The binding site on the peptidoglycan-associated lipoprotein Pal, from Verrucomicrobiota, posed a problem of mixed chemistry. Glutamate and aspartate carboxylates lay close to basic side chains, proline rings and exposed loop backbone. Burying a polar group strips it of water, so a binder, here a nanobody, had to offer something in exchange. Every structure and binding outcome below was computed, and none was measured.

Target sequence: MKVGPGEGPAAVPLAERSKRENMREDREAFKANTVYFDFDSAVVKKSEHSKIDKVASALKAQPTACVEIEGHCDERGTEEYNRALGERRALAVRDYLIQSGLAGDRIFTISYGEDKPAVPGHNEAAWAKNRRAEFILLLPK

Starting nanobody: EVQLVESGGGLVQTGDSLRLSCAASGSISSDDPYAWFRQAPGKQRELVARVLYTGFTKYADFAKVRFTISRDTAKQTVYLQMSSLRPEDTAVYYCAVKKRGQYYWGQGTQVTVSS

Co-folded model of the target and the binder:
């Protein structure tokens, strides 16, 4: 018998994955809008709101575009904990975009946990730059 | 498709050194992490070491003095240098790559350390 809900939820419906996988990525378009987080937090701070507002405005101006939000963590903690934290960070930013008027089906999320640091290092300067959510602009091919 | 092929395992004596190699191919991004795991008979598979594309490494406590993980990005190859081997290091060693939060495994290579 296959394991039930305790092993993990079913993946995102196939149609949504096909849509995301068929789009072109532009990692530079929103690079300046990267959202940073405090240690062990998925709270989108007020000081970060204007960055997300700019992303929302750009997406409203391009109705066929979508966005992927990548959640990231610094190295501290377990891989499993940081995957979950990265997911919460990406979802928090997604929720902000939805409240700003973006359709949810235009927003994809993924968590990389601690696996893809922006800056290597075992210090607060590196950790602060790694606690982040990045925006990837997705365009029709 | 990800393919991982381990090599370098074998029978060695206590105190010997051994270098494991793993050739990776297929749909692997240059920034995907690599790792070595091991599994002794009757035990759970456990992390030995991992390396990120930035060169950042993590080691299990038992490995951080005696083992060194490294990668050759040009060859898509990852290595595990093992020194001062002990009988308790006897295990199947697995190469792994982490794609989108999921580890993909090779078939493993047996390392047996005799006294």
């Amino acid at each position: 018998m296959k394991v039930g809900p305790g092993e993990g939820p079913a993946a995102v419906p196939l149609a949504e994955r096909s849509k995301r996988e068929n789009m072109r990525e532009d990692r530079e378009a929103f690079k300046a809008n990267t959202v940073y987080f405090d240690f062990d937090s998925a709270v989108v701070k007020k000081s970060e709101h204007s960055k997300i507002d700019k992303v929302a405005s750009a997406l409203k101006a391009q109705p066929t575009a979508c966005v992927e939000i990548e959640g990231h963590c610094d190295e501290r903690g377990t891989e499993e904990y940081n995957r979950a934290l990265g997911e919460r960070r990406a979802l928090a930013v997604r929720d902000y975009l939805i409240q700003s008027g973006l359709a949810g089906d235009r927003i994809f999320t993924i968590s990389y946990g601690e696996d893809k640091p922006a800056v290597p290092g075992h210090n607060e300067a590196a950790w602060a730059k790694n606690r982040r959510a990045e925006f990837i602009l997705l365009l029709p091919k | 498709e990800v393919q991982l092929v381990e090599s370098g395992g074998g029978l060695v004596q206590t105190g010997d050194s051994l270098r494991l190699s793993c050739a990776a191919s297929g749909s692997i991004s240059s920034d995907d992490p690599y790792a070595w795991f091991r599994q002794a008979p009757g035990k759970q598979r456990e992390l030995v070491a991992r390396v990120l594309y930035t060169g950042f490494t993590k080691y299990a406590d038992f490995a951080k003095v005696r083992f060194t993980i490294s990668r050759d990005t040009a060859k898509q190859t990852v290595y595990l240098q093992m020194s001062s081997l002990r009988p308790e290091d006897t295990a199947v060693y697995y190469c792994a790559v982490k794609k989108r939060g999921q580890y993909y495994w090779g078939q493993g290579t047996q390392v047996t350390v005799s006294s």

Residues were numbered sequentially along each chain, without an antibody scheme. All changes were made in the binder, and each mutant was compared with the parent sequence, the best design up to that point.

The first change was Tyr103→Phe in CDR3, where the tyrosine lay against the target's Glu79 and hydrogen-bonded to it. Introducing it gave a decline in predicted binding. The mutant could not be placed reliably on Pal. Phenylalanine keeps the ring but lacks the hydroxyl, so the hydrogen bond probably mattered in this parent sequence.

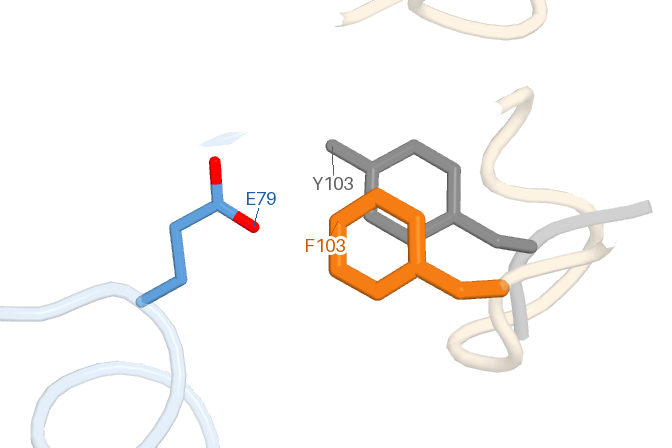
Tyr103→Phe is shown beside target Glu79, with the old side chain gray, the new one orange and target residues blue. Throughout, dashed lines are the polar contacts of just the one model drawn; the description keeps to bonds found in a majority of the models.

Arg50→Asn replaced a CDR2 arginine that rested on Pal's Glu79 and formed salt bridges with Glu79, Glu114 and Asp115. With this change, modelled binding went down. No dependable arrangement of the complex emerged. Asparagine is polar but short and neutral, and presumably could not satisfy the clustered carboxylates.

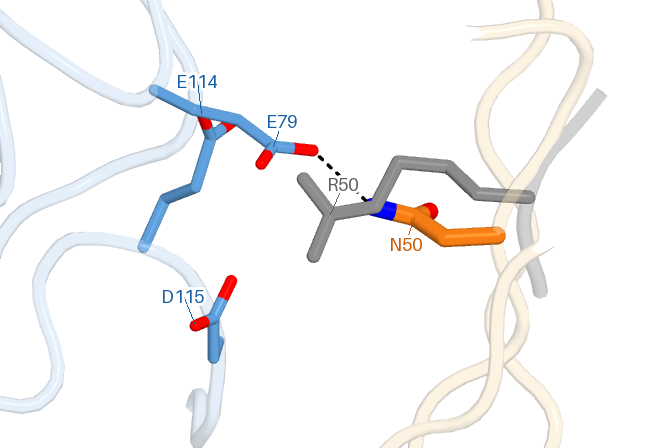
Arg50→Asn is shown with target Glu79, Glu114 and Asp115.

Arg50→Tyr exchanged the same salt-bridging arginine for an aromatic residue. This mutant was predicted to bind worse. Its contacts remained uncertain, but the result suggested that bulk and a hydroxyl were no substitute for positive charge.

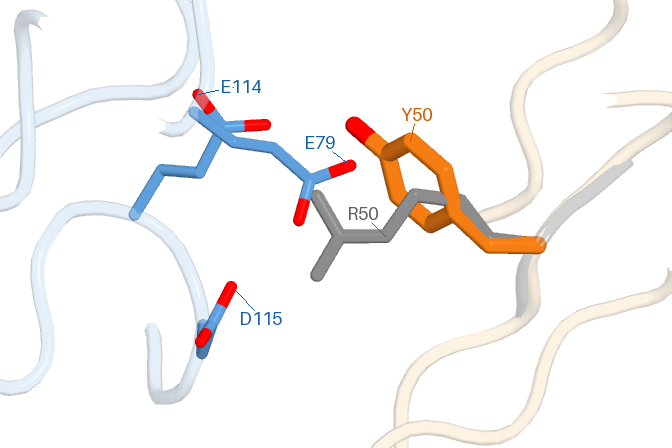
Arg50→Tyr is overlaid on the parent's pose near target Glu79, Glu114 and Asp115.

Arg50→Gly removed altogether the side chain that had reached those acids. What followed was a decline in computed binding. The binder's position was unresolved, and glycine probably left the acidic cluster without a central partner.

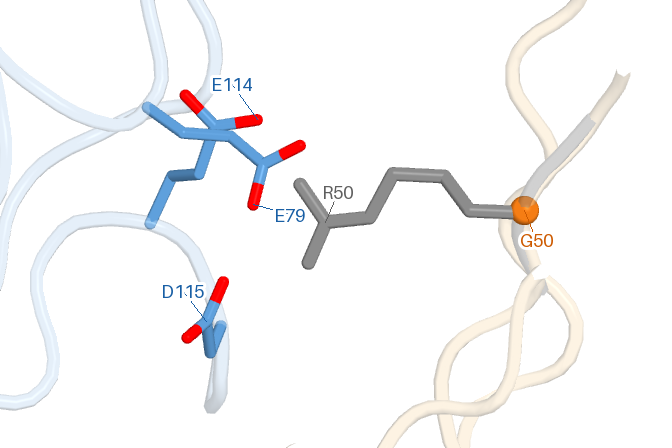
Arg50→Gly is overlaid on the parent's pose beside target Glu79, Glu114 and Asp115.

Arg100→Asp reversed the charge of a CDR3 residue that only grazed Pal's Arg83, Ile110 and Tyr112. Predicted binding stayed about where it was. The aspartate found no lasting partner. Elsewhere, binder Thr57 gained a backbone hydrogen bond to target His122, and binder Thr54 lost contact with target Pro120. The arginine apparently contributed little, and the change was not kept.

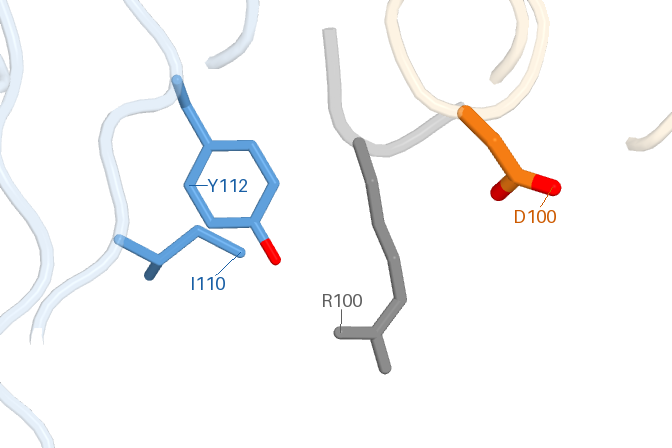
Arg100→Asp is shown with target Ile110 and Tyr112.

Arg50→His put an imidazole in place of the guanidinium that bridged Pal's Glu79, Glu114 and Asp115. Once it was made, the binder was expected to bind worse. No trustworthy complex was obtained. Histidine is shorter than arginine and mostly uncharged at neutral pH, so it likely lacked both reach and charge.

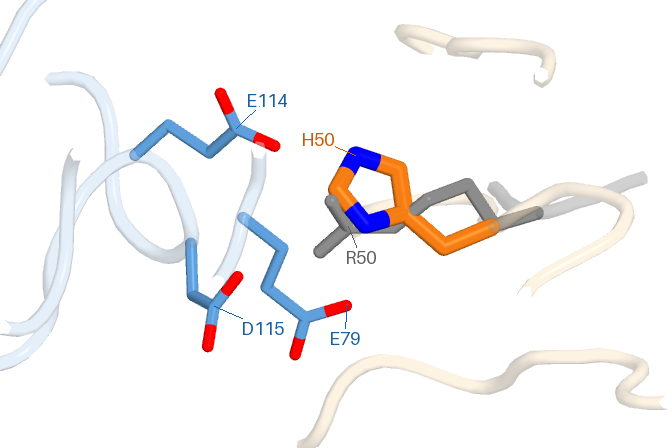
Arg50→His is shown with target Glu79, Glu114 and Asp115.

Phe56→Val shrank a CDR2 side chain that leaned on the target's Glu75 and His122. Introducing it produced no real shift in predicted binding. Valine only brushed Pal's Glu75, Pro120 and His122, and the binder settled differently. The ring therefore seemed dispensable, though the parent sequence retained it.

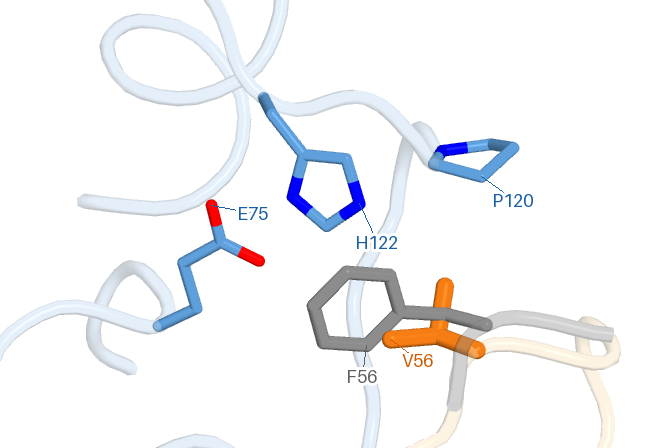
Phe56→Val is shown with target Glu75, Pro120 and His122.

Tyr103→Met removed both the ring and the hydroxyl that met Pal's Glu79. In this mutant, computed binding went down. Its contacts could not be assigned with confidence. Like phenylalanine, methionine has no side-chain donor for a carboxylate, which may explain their shared result.

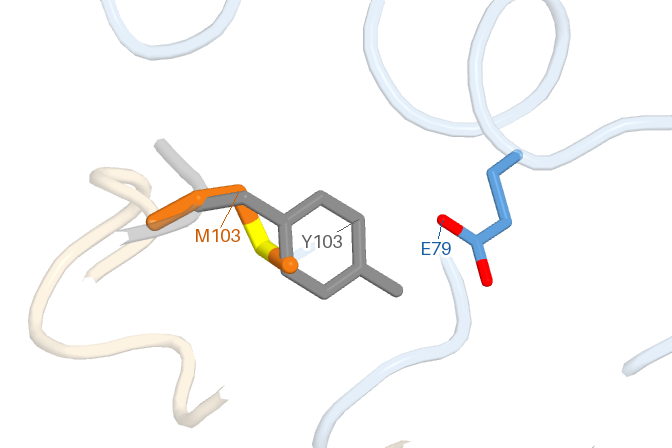
Tyr103→Met is shown beside target Glu79.

Arg100→Glu placed a longer acid where arginine had lightly touched the target's Arg83, Ile110 and Tyr112. The binder was predicted to bind about equally well. Glutamate held no persistent contact, and binder Thr54 again left target Pro120. The position appeared indifferent to charge, and arginine stayed.

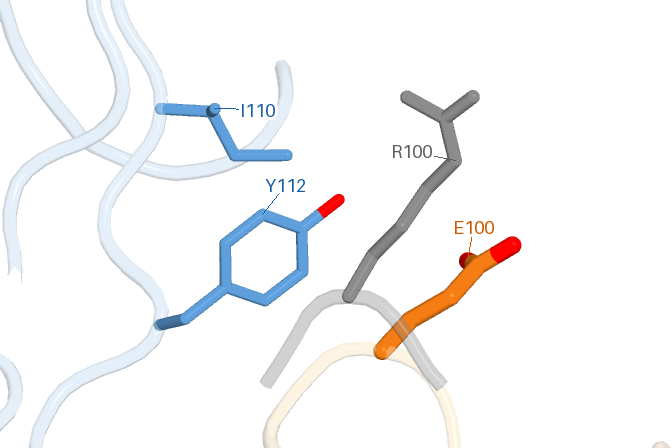
Arg100→Glu is shown with target Ile110 and Tyr112.

Asp32→Tyr altered a CDR1 residue that formed a salt bridge with Pal's Lys116. The change brought a decline in modelled binding. No well-defined complex resulted, so either the lost charge or the added bulk could have been responsible.

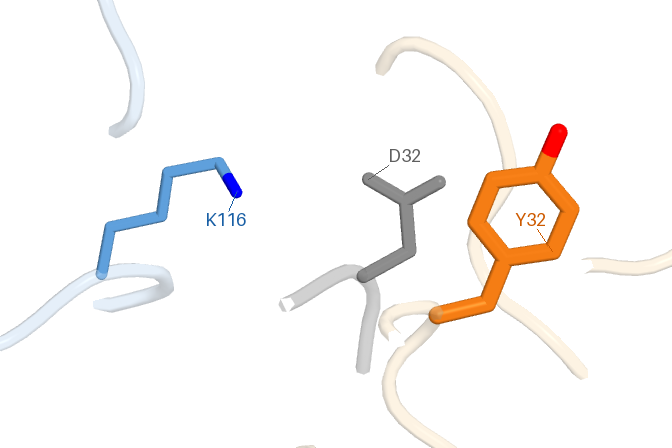
Asp32→Tyr is shown beside target Lys116.

Asp32→Ser removed the same bridge to target Lys116 using a small residue. Predicted binding essentially stayed put. Serine made no consistent contact with Pal, and binder Thr54 parted from target Pro120. The salt bridge thus looked expendable, perhaps because binder Asp31 also paired with that lysine, and tyrosine's bulk became the likelier cause of the preceding decline. The starting design remained the parent sequence.

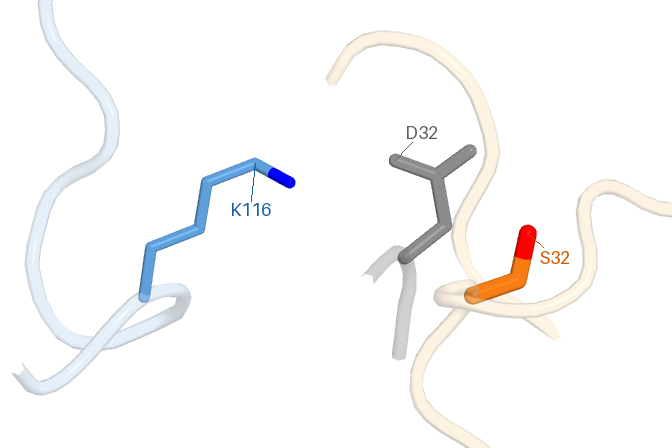
Asp32→Ser is shown beside target Lys116.

Lys58→Tyr replaced a CDR2 lysine that hydrogen-bonded to the backbone of Pal's Glu75 and paired with the charge of its Glu114. With this change made, the binder was expected to bind worse. Its placement was uncertain. Tyrosine can donate a hydrogen bond, but probably could not make up for the missing salt bridge.

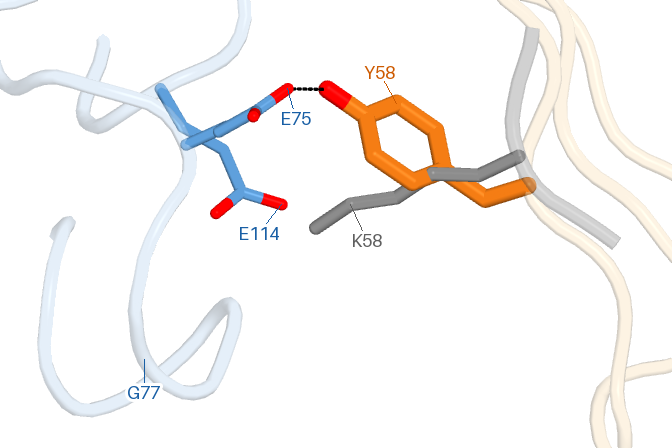
Lys58→Tyr is shown with target Glu75, Gly77 and Glu114.

Tyr53→Trp enlarged a CDR2 aromatic that lay along the target's Lys116 and hydrogen-bonded to the backbone of its Pro117. Introducing it gave an improvement in predicted binding. Tryptophan preserved that hydrogen bond and now rested against Pro117 itself, while the binder shifted on Pal. Indole combines an NH donor with a broad face, which plausibly suited a proline and its carbonyl. This mutant became the parent sequence.

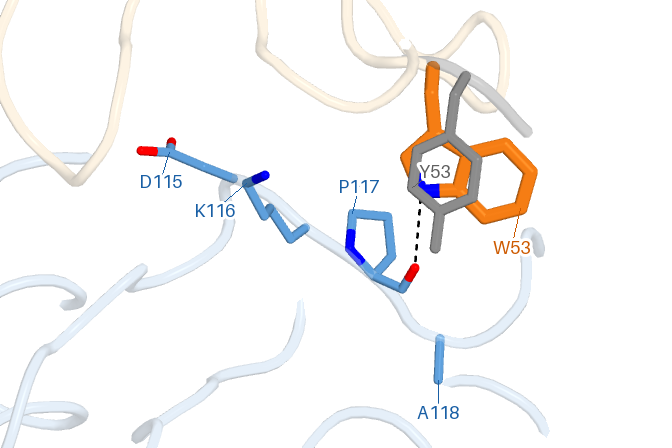
Tyr53→Trp is shown with target Asp115, Lys116, Pro117 and Ala118.

Lys58→Leu was made in this new parent sequence, where the lysine hydrogen-bonded to the backbone of Pal's Glu75 and Gly77 and still bridged to its Glu114. Computed binding went down sharply. No reliable binding geometry was found. Leucine offers neither charge nor a side-chain donor, and likely left those oxygens uncompensated. Lysine was retained.

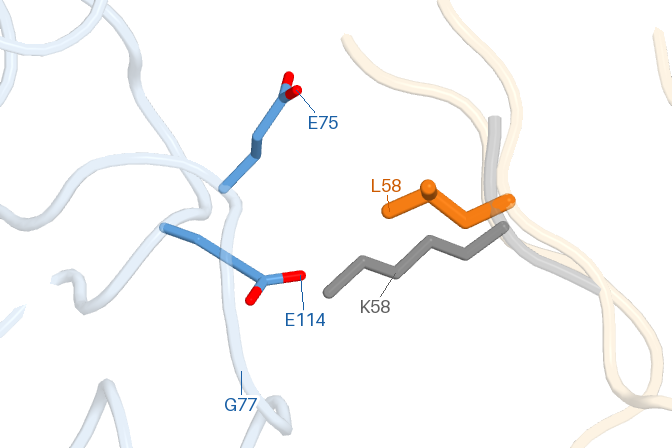
Lys58→Leu is overlaid on the parent's pose near target Glu75, Gly77 and Glu114.

Lys58→Arg exchanged the amine that engaged target Glu75, Gly77 and Glu114 for a guanidinium. This mutant was predicted to bind far better. Arginine kept the backbone hydrogen bonds and the salt bridge, and also pressed against Pal's Thr78 and Glu114. Its broad, flat cation probably filled this polar site more fully. The gain came even though binder Lys98 no longer lay snugly against target Asp115 and binder Tyr103 lost its hydrogen bond to target Glu79, so that bond was evidently not needed in every setting. Arg58 was carried forward with Trp53.

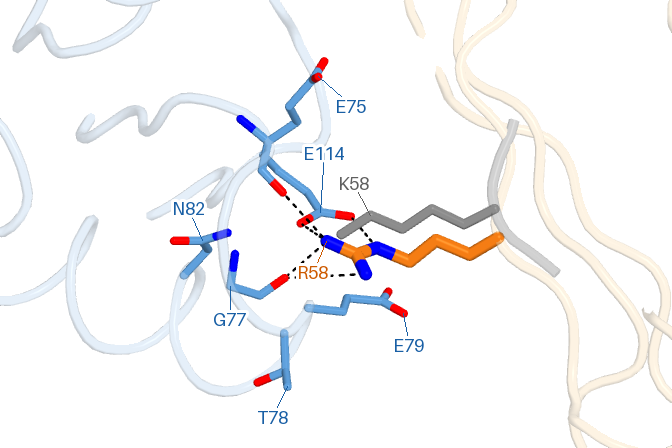
Lys58→Arg is shown with target Glu75, Gly77, Thr78, Glu79, Asn82 and Glu114.

Gly101→Asn added a side chain in CDR3, where glycine just skimmed the target's Tyr112. The result was an improvement in modelled binding. Asparagine hydrogen-bonded to Pal's Arg83 and to the backbone of its Ser111, and sat against Tyr112. An amide can both donate and accept hydrogen bonds, and these gains apparently outweighed a new approach of like charges between binder Lys98 and target Arg83. The change was kept.

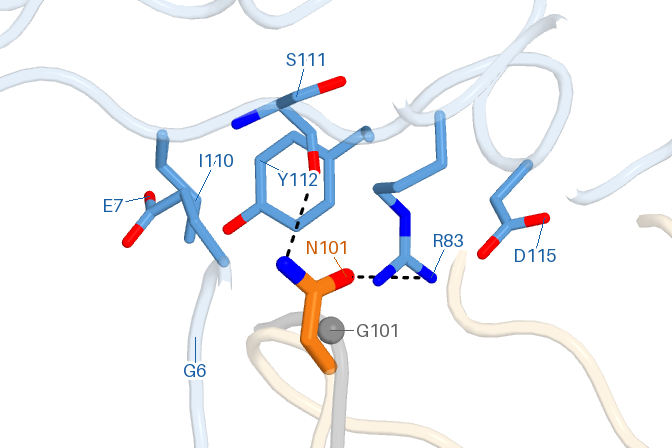
Gly101→Asn is shown with target residues including Arg83, Ser111 and Tyr112.

The best design overall combined Tyr53→Trp, Lys58→Arg and Gly101→Asn. It was predicted to bind far better than the starting nanobody, and its interface was modelled with confidence.

Final sequence: EVQLVESGGGLVQTGDSLRLSCAASGSISSDDPYAWFRQAPGKQRELVARVLWTGFTRYADFAKVRFTISRDTAKQTVYLQMSSLRPEDTAVYYCAVKKRNQYYWGQGTQVTVSS

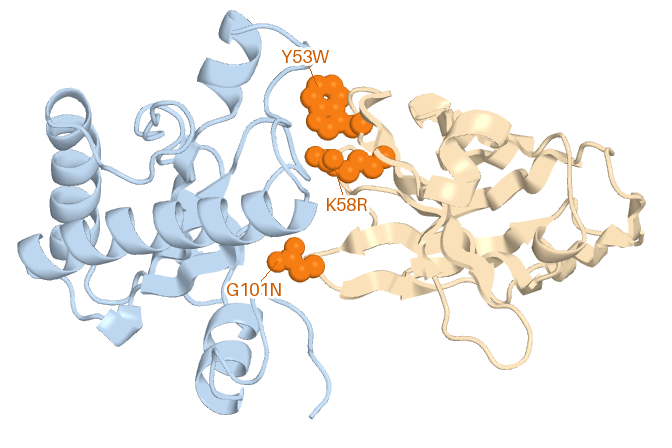
The whole final complex is shown with Pal pale blue, the binder pale orange and the side chains that differ from the start as orange spheres.

Taken together, the predictions favored long, positively charged binder side chains facing Pal's acids. Arg50 engaged target Glu79, Glu114 and Asp115, supported by binder Lys98, while Arg58 joined target Glu114 to the nearby loop backbone. They also favored a large aromatic with a hydrogen-bond donor at binder position 53, against target Pro117, and a small amide at position 101, among target Arg83, Ser111 and Tyr112.

The binder's more forgiving positions were 56, which accepted valine, 100, which accepted either acid, and 32, which accepted serine, all without predicted gain. The changes to avoid, according to the predictions, were neutral residues at 50 or 58, a bulky ring at 32 and, at least in the starting background, nonpolar replacements for Tyr103.